User: The target is the ketopantoate reductase C-terminal domain-containing protein from a Deltaproteobacteria bacterium.

Target: MQRVTLGELPRGKPSPRVEAIVSALQRAKVEAIASDDLARVTWEKFVFLTSLSGLTALTRKPVGPVREHPATRAMLLDALREAAAVARAEGVPLAEDLPDKQLQMIDGLAPSMTSSMAQDLARQRPLELEWLSGAVVRRGEAKRVPTPVHRAIYAALALHAKG

Starting nanobody binder, numbered sequentially: QVQLVESGGGSVQAGGSLRLSCAASGSISGSYVMGWFRQAPGKEREGVAALGAFFGDTYYANSVKGRFTVSLDNAKNTVYLQMNSLKPEDTALYYCAAIVNWLDLTLEPEEYDYWGQGTQVTVSA

Modelled complex:
């Protein structure tokens, strides 16, 4: 198992949802030495949440339109695949079909559901972009894993990140 | 459309334990967030703990970490707050709250759509 730190951490305090993800990822690194199941579950949540948050914020639409339009559905699946590939490069035993299964889970969500990042964007509040798609991009760079969709999400939202 | 009913409040001496329950009914799904909040006399309502039903993830206010544990019984749509090592500062009216069709944890009371009526917890020295 490899622990990688890229650049300086984002400034300010993360929200409870981001803090829960970050804390769980840190525990999973420590406990991944002892248990692959904890690391897998933690990364499955990260893959899901970073991709859903990214797509709803990028498109400024809730999950329903995102999962239904062919272009945004394909982009969402690719975002899931990228984050899963980063996890596997970090040694986490994610199933190969996890992105497809997560897209099926997303199909079951209420169509009006959105994300905290999409709401923050709409209200011109600071975004947790560095902890979400930014983290996928940085971790991917460290492992030489391409993350073009998360990079595009990051670039499209970066000028809004401070509100 | 969602009704929340708290129970389990009461009086206890410092160092004791209580378990609060919050039964949810109505239009609720497997993708909701439950929060526990408290309000002491003369103070603002503050978040204590949150739990996401979809992932089972949790988050705690710093003042209660290691002492309080939130858990979910999916079959009953009931969320519990186990409060151990209680202190007089924990004395408050405790509320359960919910956000339906949501995944992101929060301790901000303004984000919650549905609220219970509250249950009193009193911790004597």

All structures and outcomes here are model predictions, untested by experiment.

What is your verdict on D57F, where the binder's aspartate grazes target K45: help, hindrance or neither?

Expert: A large predicted hindrance. The mutant has no reliable pose, so contacts cannot explain the loss.

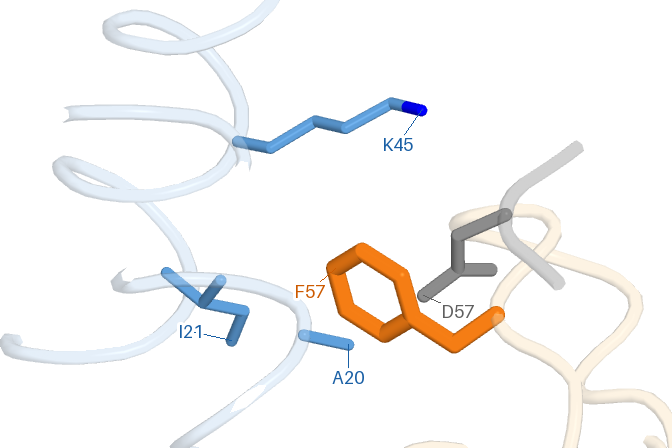
D57F with target A20, I21 and K45, showing the old side chain gray, the new one orange and target residues blue. The close-ups each come from a single predicted structure, whose polar contacts are dashed; the discussion ignores those that don't recur across predictions.

User: Binder L103 rests against target F48, L49 and M113, while binder L107 brushes target P16. Is L103D with L107F a gain-of-binding mutant?

Expert: No, predicted binding falls sharply. The pose shifts, D103 meets target S115 and S116, and F107 finds no lasting partner. A charge probably suits the hydrophobic patch poorly, though either edit could contribute.

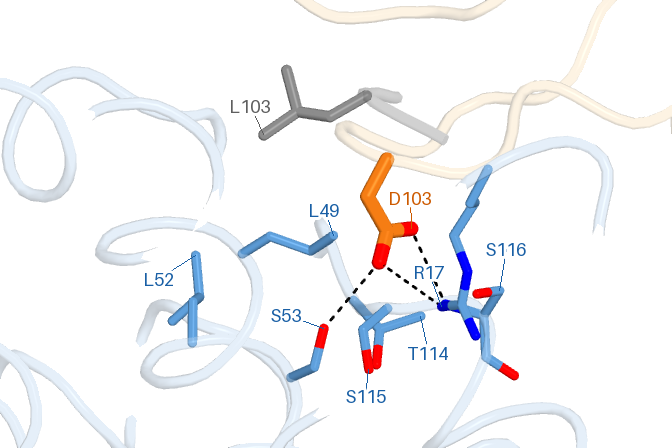
L103D with target L49, S115 and S116.

User: Would F55V compromise the binder's hold? The ring lies against target K45, F48 and L49.

Expert: Yes, severely, the predictions say. No convincing pose emerges; valine may be too short to cover that surface.

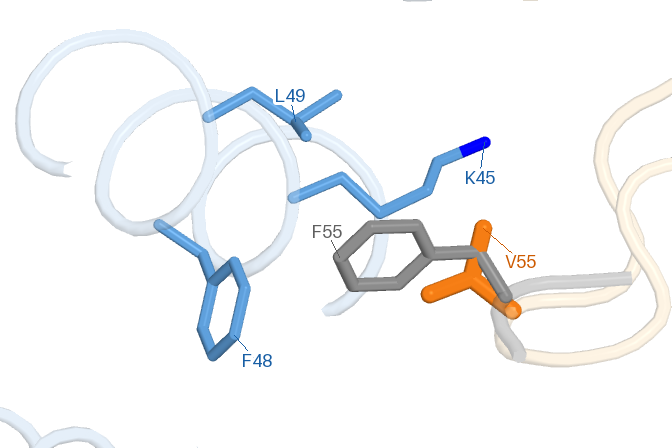
F55V overlaid on the earlier pose, with target K45, F48 and L49.

User: Binder D104 touches target R17 and hydrogen-bonds to S116. Does D104N bind more poorly, as my colleague thinks?

Expert: Yes, predicted binding is much weaker. N104 still touches R17 but loses S116, although binder E111 gains a salt bridge to R17. Those hydrogen bonds may work best with a charged acceptor.

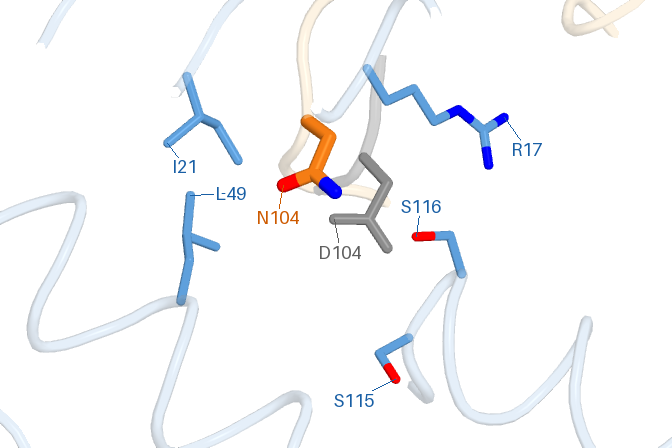
D104N with target R17 and S116.

User: Binder T58 skims target A20, and L103 sits on the target's hydrophobic patch. Is T58R with L103I a help, a hindrance or neither?

Expert: A major hindrance, as modelled. R58 has no stable contact, and I103 keeps target F48 and M113 but loses L49. Isoleucine's earlier branching may fit badly, but the two effects cannot be separated.

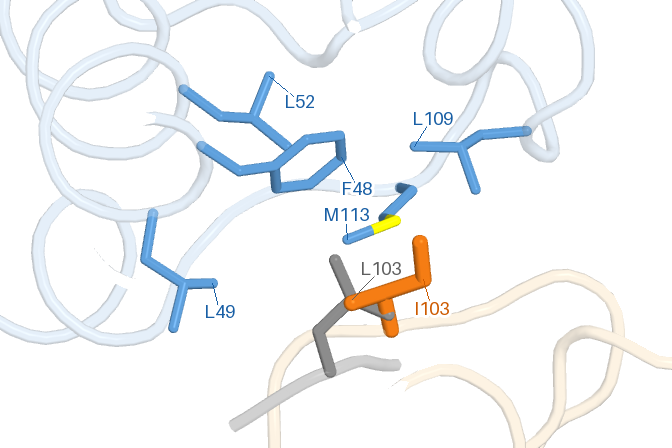
L103I with target F48, L49 and M113.

User: Binder Y59 touches target P16 and hydrogen-bonds to E19; binder L105 grazes target P16, R17 and A20. Does Y59W with L105I count as a gain?

Expert: Yes, it gains predicted binding and becomes the best design so far, so both edits carry forward. W59 has no settled contact and I105 only brushes target S116. However, binder S31 and N101 now reach target M113, and N101 trades target A110 for a hydrogen bond to S112. The benefit may come indirectly from reseated loops.

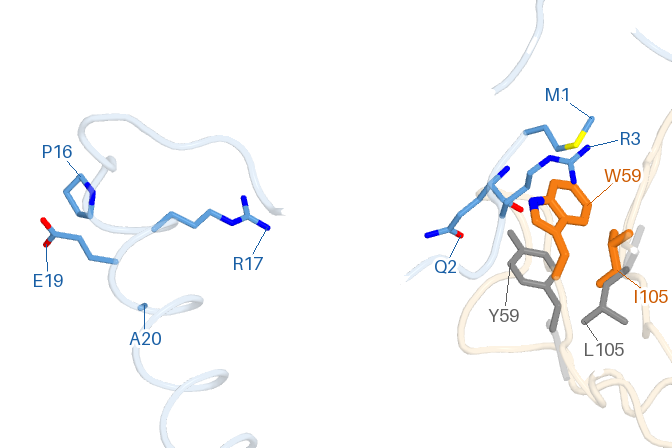
Y59W and L105I with target P16, R17, E19 and A20.

User: Would S31K loosen the hold, given that this binder serine now touches target M113?

Expert: Yes, the predicted hold weakens greatly. K31 leaves M113, binder E108 loses its salt bridge to target R125, and binder E111 approaches the like-charged target D120. Lysine may be too long here.

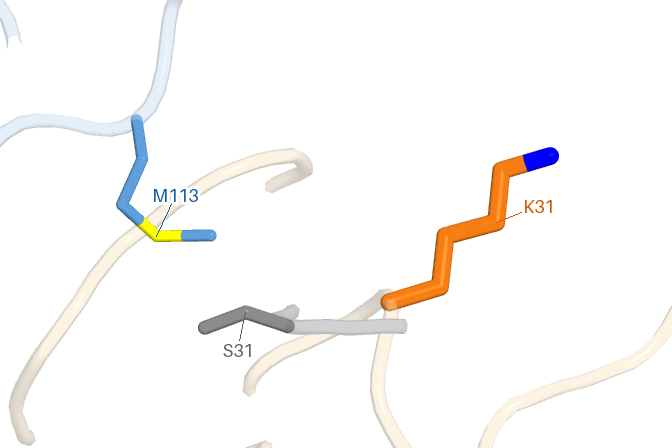
S31K with target M113.

User: Binder D104 now touches target L49 and hydrogen-bonds to S116. Is my colleague right that D104Q binds more poorly than the best design so far?

Expert: Yes, by a wide predicted margin. Q104 keeps its side-chain hydrogen bonds to S116 but loses its backbone bond and its packing. Both neutral amides fare badly, suggesting that aspartate's charge matters.

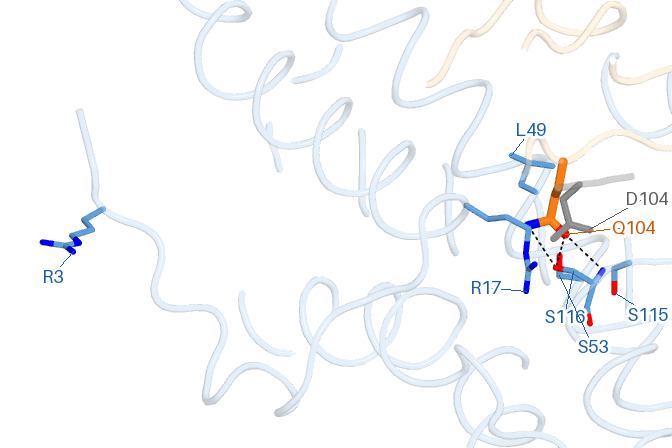
D104Q with target R17, L49 and S116.

User: Binder W59 lacks a steady partner, while E110 forms salt bridges with target R123 and R125. Do W59Y and E110S together help, hinder or neither?

Expert: They hinder predicted binding. Y59 regains target P16 and E19, but S110 loses both arginines. The missing charge pairing plausibly costs something, though the tyrosine may share the blame.

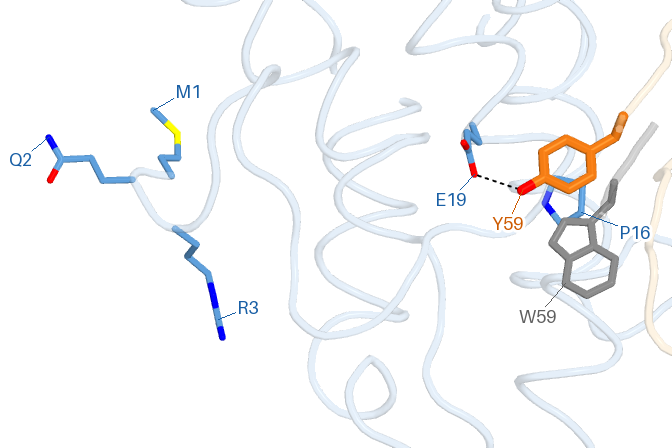
W59Y with target P16 and E19.

User: Should S31W, replacing the binder serine beside target M113, be considered a gain?

Expert: No, it loses predicted binding. W31 reaches target F48, L109 and M113, but binder N101 loses M113. The large ring may gain its contacts at a neighbour's expense.

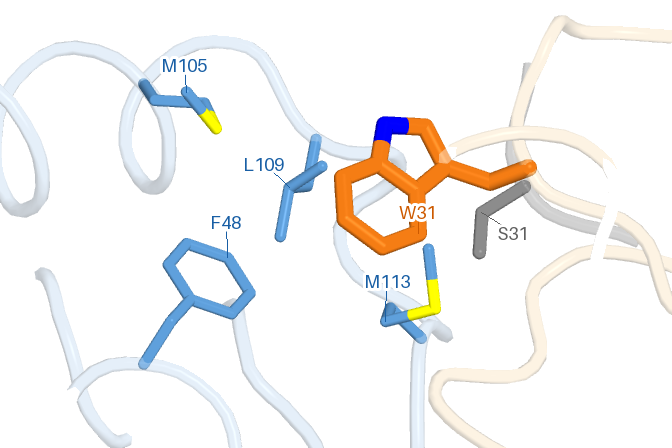
S31W with target F48, L109 and M113.

User: Binder L103 nestles among target F48, L49, L52, M113 and S115, with a backbone hydrogen bond to T114. Would L103P compromise the hold?

Expert: Yes, a large loss is predicted, with no dependable pose. Proline lacks a backbone NH and restricts loop shape, so it could disrupt both bonding and packing.

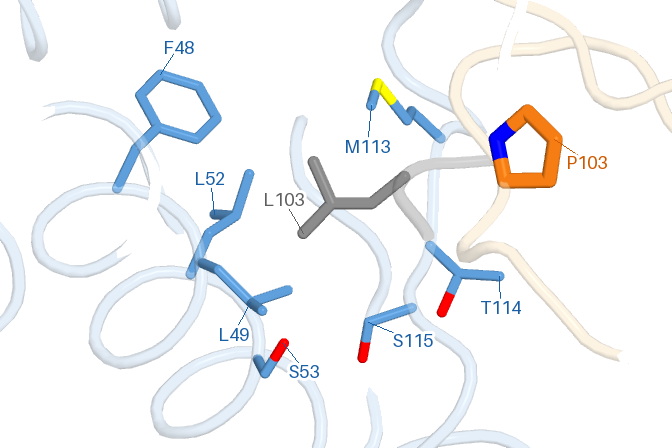
L103P overlaid on the earlier pose, with target F48, L49, M113 and T114.

User: Binder D57 currently has no stable target contact. Does D57N bind more poorly, as my colleague suspects?

Expert: Yes, far more poorly in the predictions. N57 also lacks a partner, while binder F54 loses target M105 and binder D104 loses its backbone bond to target S116. Direct contacts don't explain this, but both replacements at 57 remove a negative charge, which may matter.

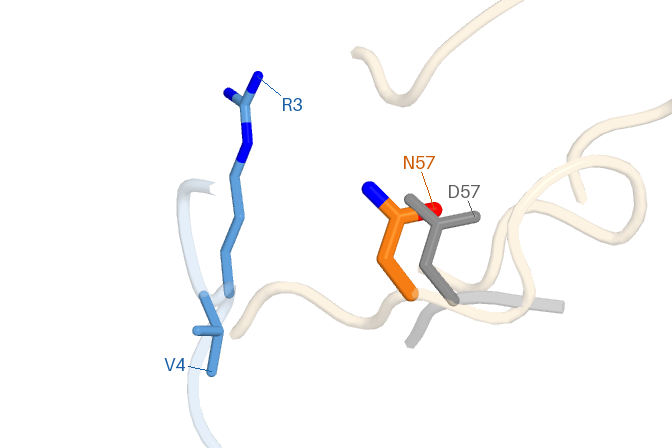
D57N with target R3 and V4.

User: Binder F54 leans on target F48 and M105, and binder I105 brushes target S116. What is your verdict on F54R with I105M?

Expert: A predicted hindrance. R54 only skims target F48, M105 and L109, while the binder's new methionine makes a backbone hydrogen bond to target S116. Lost aromatic packing is a plausible cause, though neither edit appears alone.

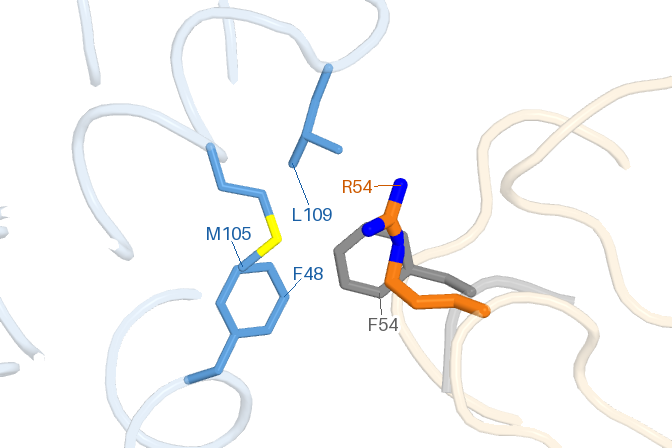
F54R with target F48, M105 and L109.

User: Binder W102 lies along target T114, S115, S116 and Q119, hydrogen-bonding to S116. Is W102F a gain-of-binding mutant?

Expert: Yes, predicted binding improves, and the edit joins the best design so far. F102 touches the same residues without the hydrogen bond, and binder D104 loses its backbone bond to S116. The contacts don't explain the gain; perhaps the smaller ring fits more easily.

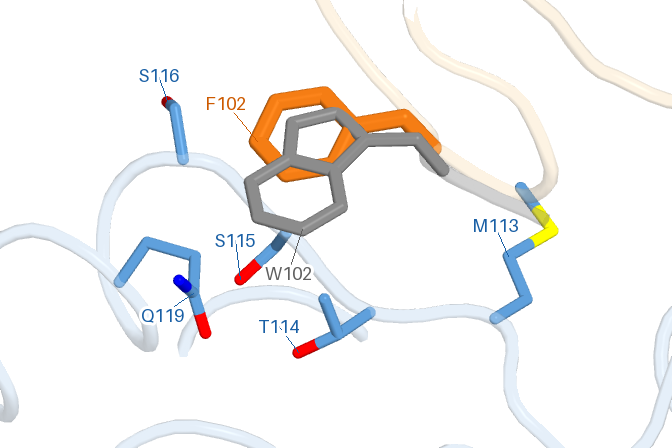
W102F with target T114, S115, S116 and Q119.

User: Would F102V with E110D compromise the hold? Binder F102 covers that same stretch, and E110 touches target R123 and R125.

Expert: Yes, the modelled hold is much weaker. V102 merely grazes target M113 and Q119, and D110 keeps a salt bridge to R125 but loses its packing. Binder L103 also loses target L49, T114 and S115. The ring may brace the loop, though either shortening could matter.

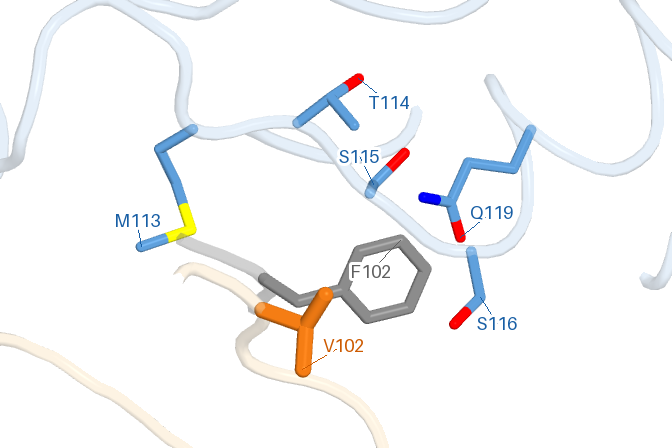
F102V with target M113, T114 and Q119.

User: My colleague expects poorer binding from F55Q, which replaces the binder ring on target K45, F48 and L49. Is that so?

Expert: Yes, predicted binding drops. Q55 keeps its packing and backbone hydrogen bond with K45 but loses F48 and L49. Like valine, it probably offers too little hydrophobic surface.

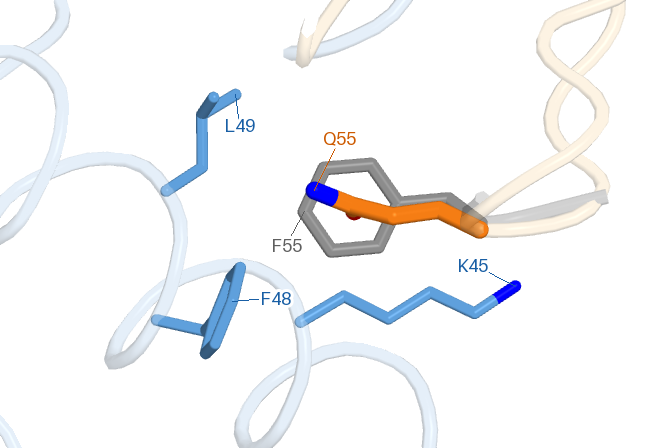
F55Q with target K45, F48 and L49.

User: In the best design so far, W59 touches target P16 and hydrogen-bonds to E19. Is W59Y alone a help, a hindrance or neither?

Expert: A large predicted hindrance. Y59 keeps both partners, yet binder S31 loses target M113, and binder N101 loses hydrogen bonds to target S112 and T114. Tryptophan seems to act by influencing how the other loops sit.

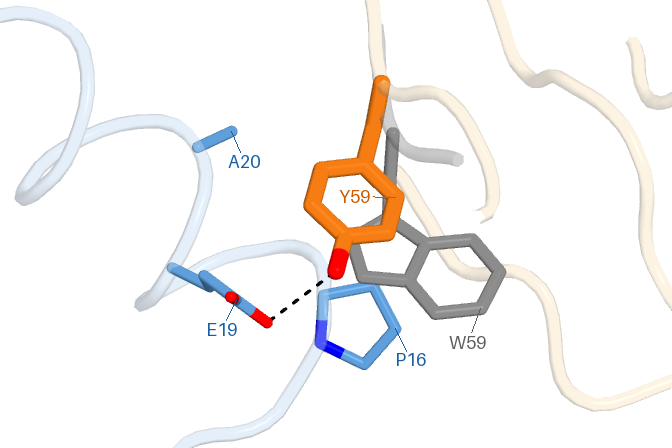
W59Y with target P16, E19 and A20.

User: Which design is best overall?

Expert: The one carrying Y59W, W102F and L105I. It is predicted to bind far better than the start, with a confidently modelled interface.

Its sequence: QVQLVESGGGSVQAGGSLRLSCAASGSISGSYVMGWFRQAPGKEREGVAALGAFFGDTWYANSVKGRFTVSLDNAKNTVYLQMNSLKPEDTALYYCAAIVNFLDITLEPEEYDYWGQGTQVTVSA

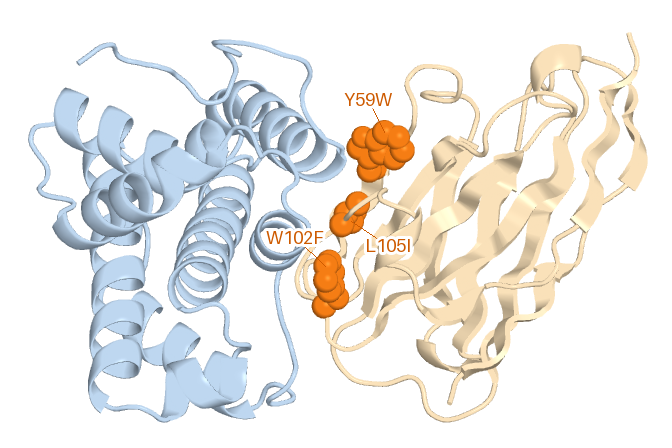
The final complex, with the target pale blue, the binder pale orange and the Y59W, W102F and L105I side chains as orange spheres.

User: What does this target want from a binder?

Expert: The predictions favor hydrophobic cover around target F48, L49 and M113, supplied by binder F54 and F55 in CDR2 and L103 in CDR3. At binder 102 they favor phenylalanine over tryptophan along target T114, S115, S116 and Q119. At 104 they favor aspartate, which hydrogen-bonds to target S116 and pairs with R17.

Around that core, they prefer tryptophan to tyrosine at binder 59, a small serine at 31, and aspartate at 57 despite its lack of steady contact. In the best model, binder N101 bonds to target S112 and T114, while the acidic binder residues E108, E110 and E111 meet the target's basic R123 and R125 patch.

The predictions argue against neutral amides at binder 57 or 104, bulky residues at 31, losing the ring at 55, and proline at 103. Other replacements at 103, arginine at 54, valine at 102 and shorter side chains at 110 also look unfavorable, but that evidence comes only from paired edits.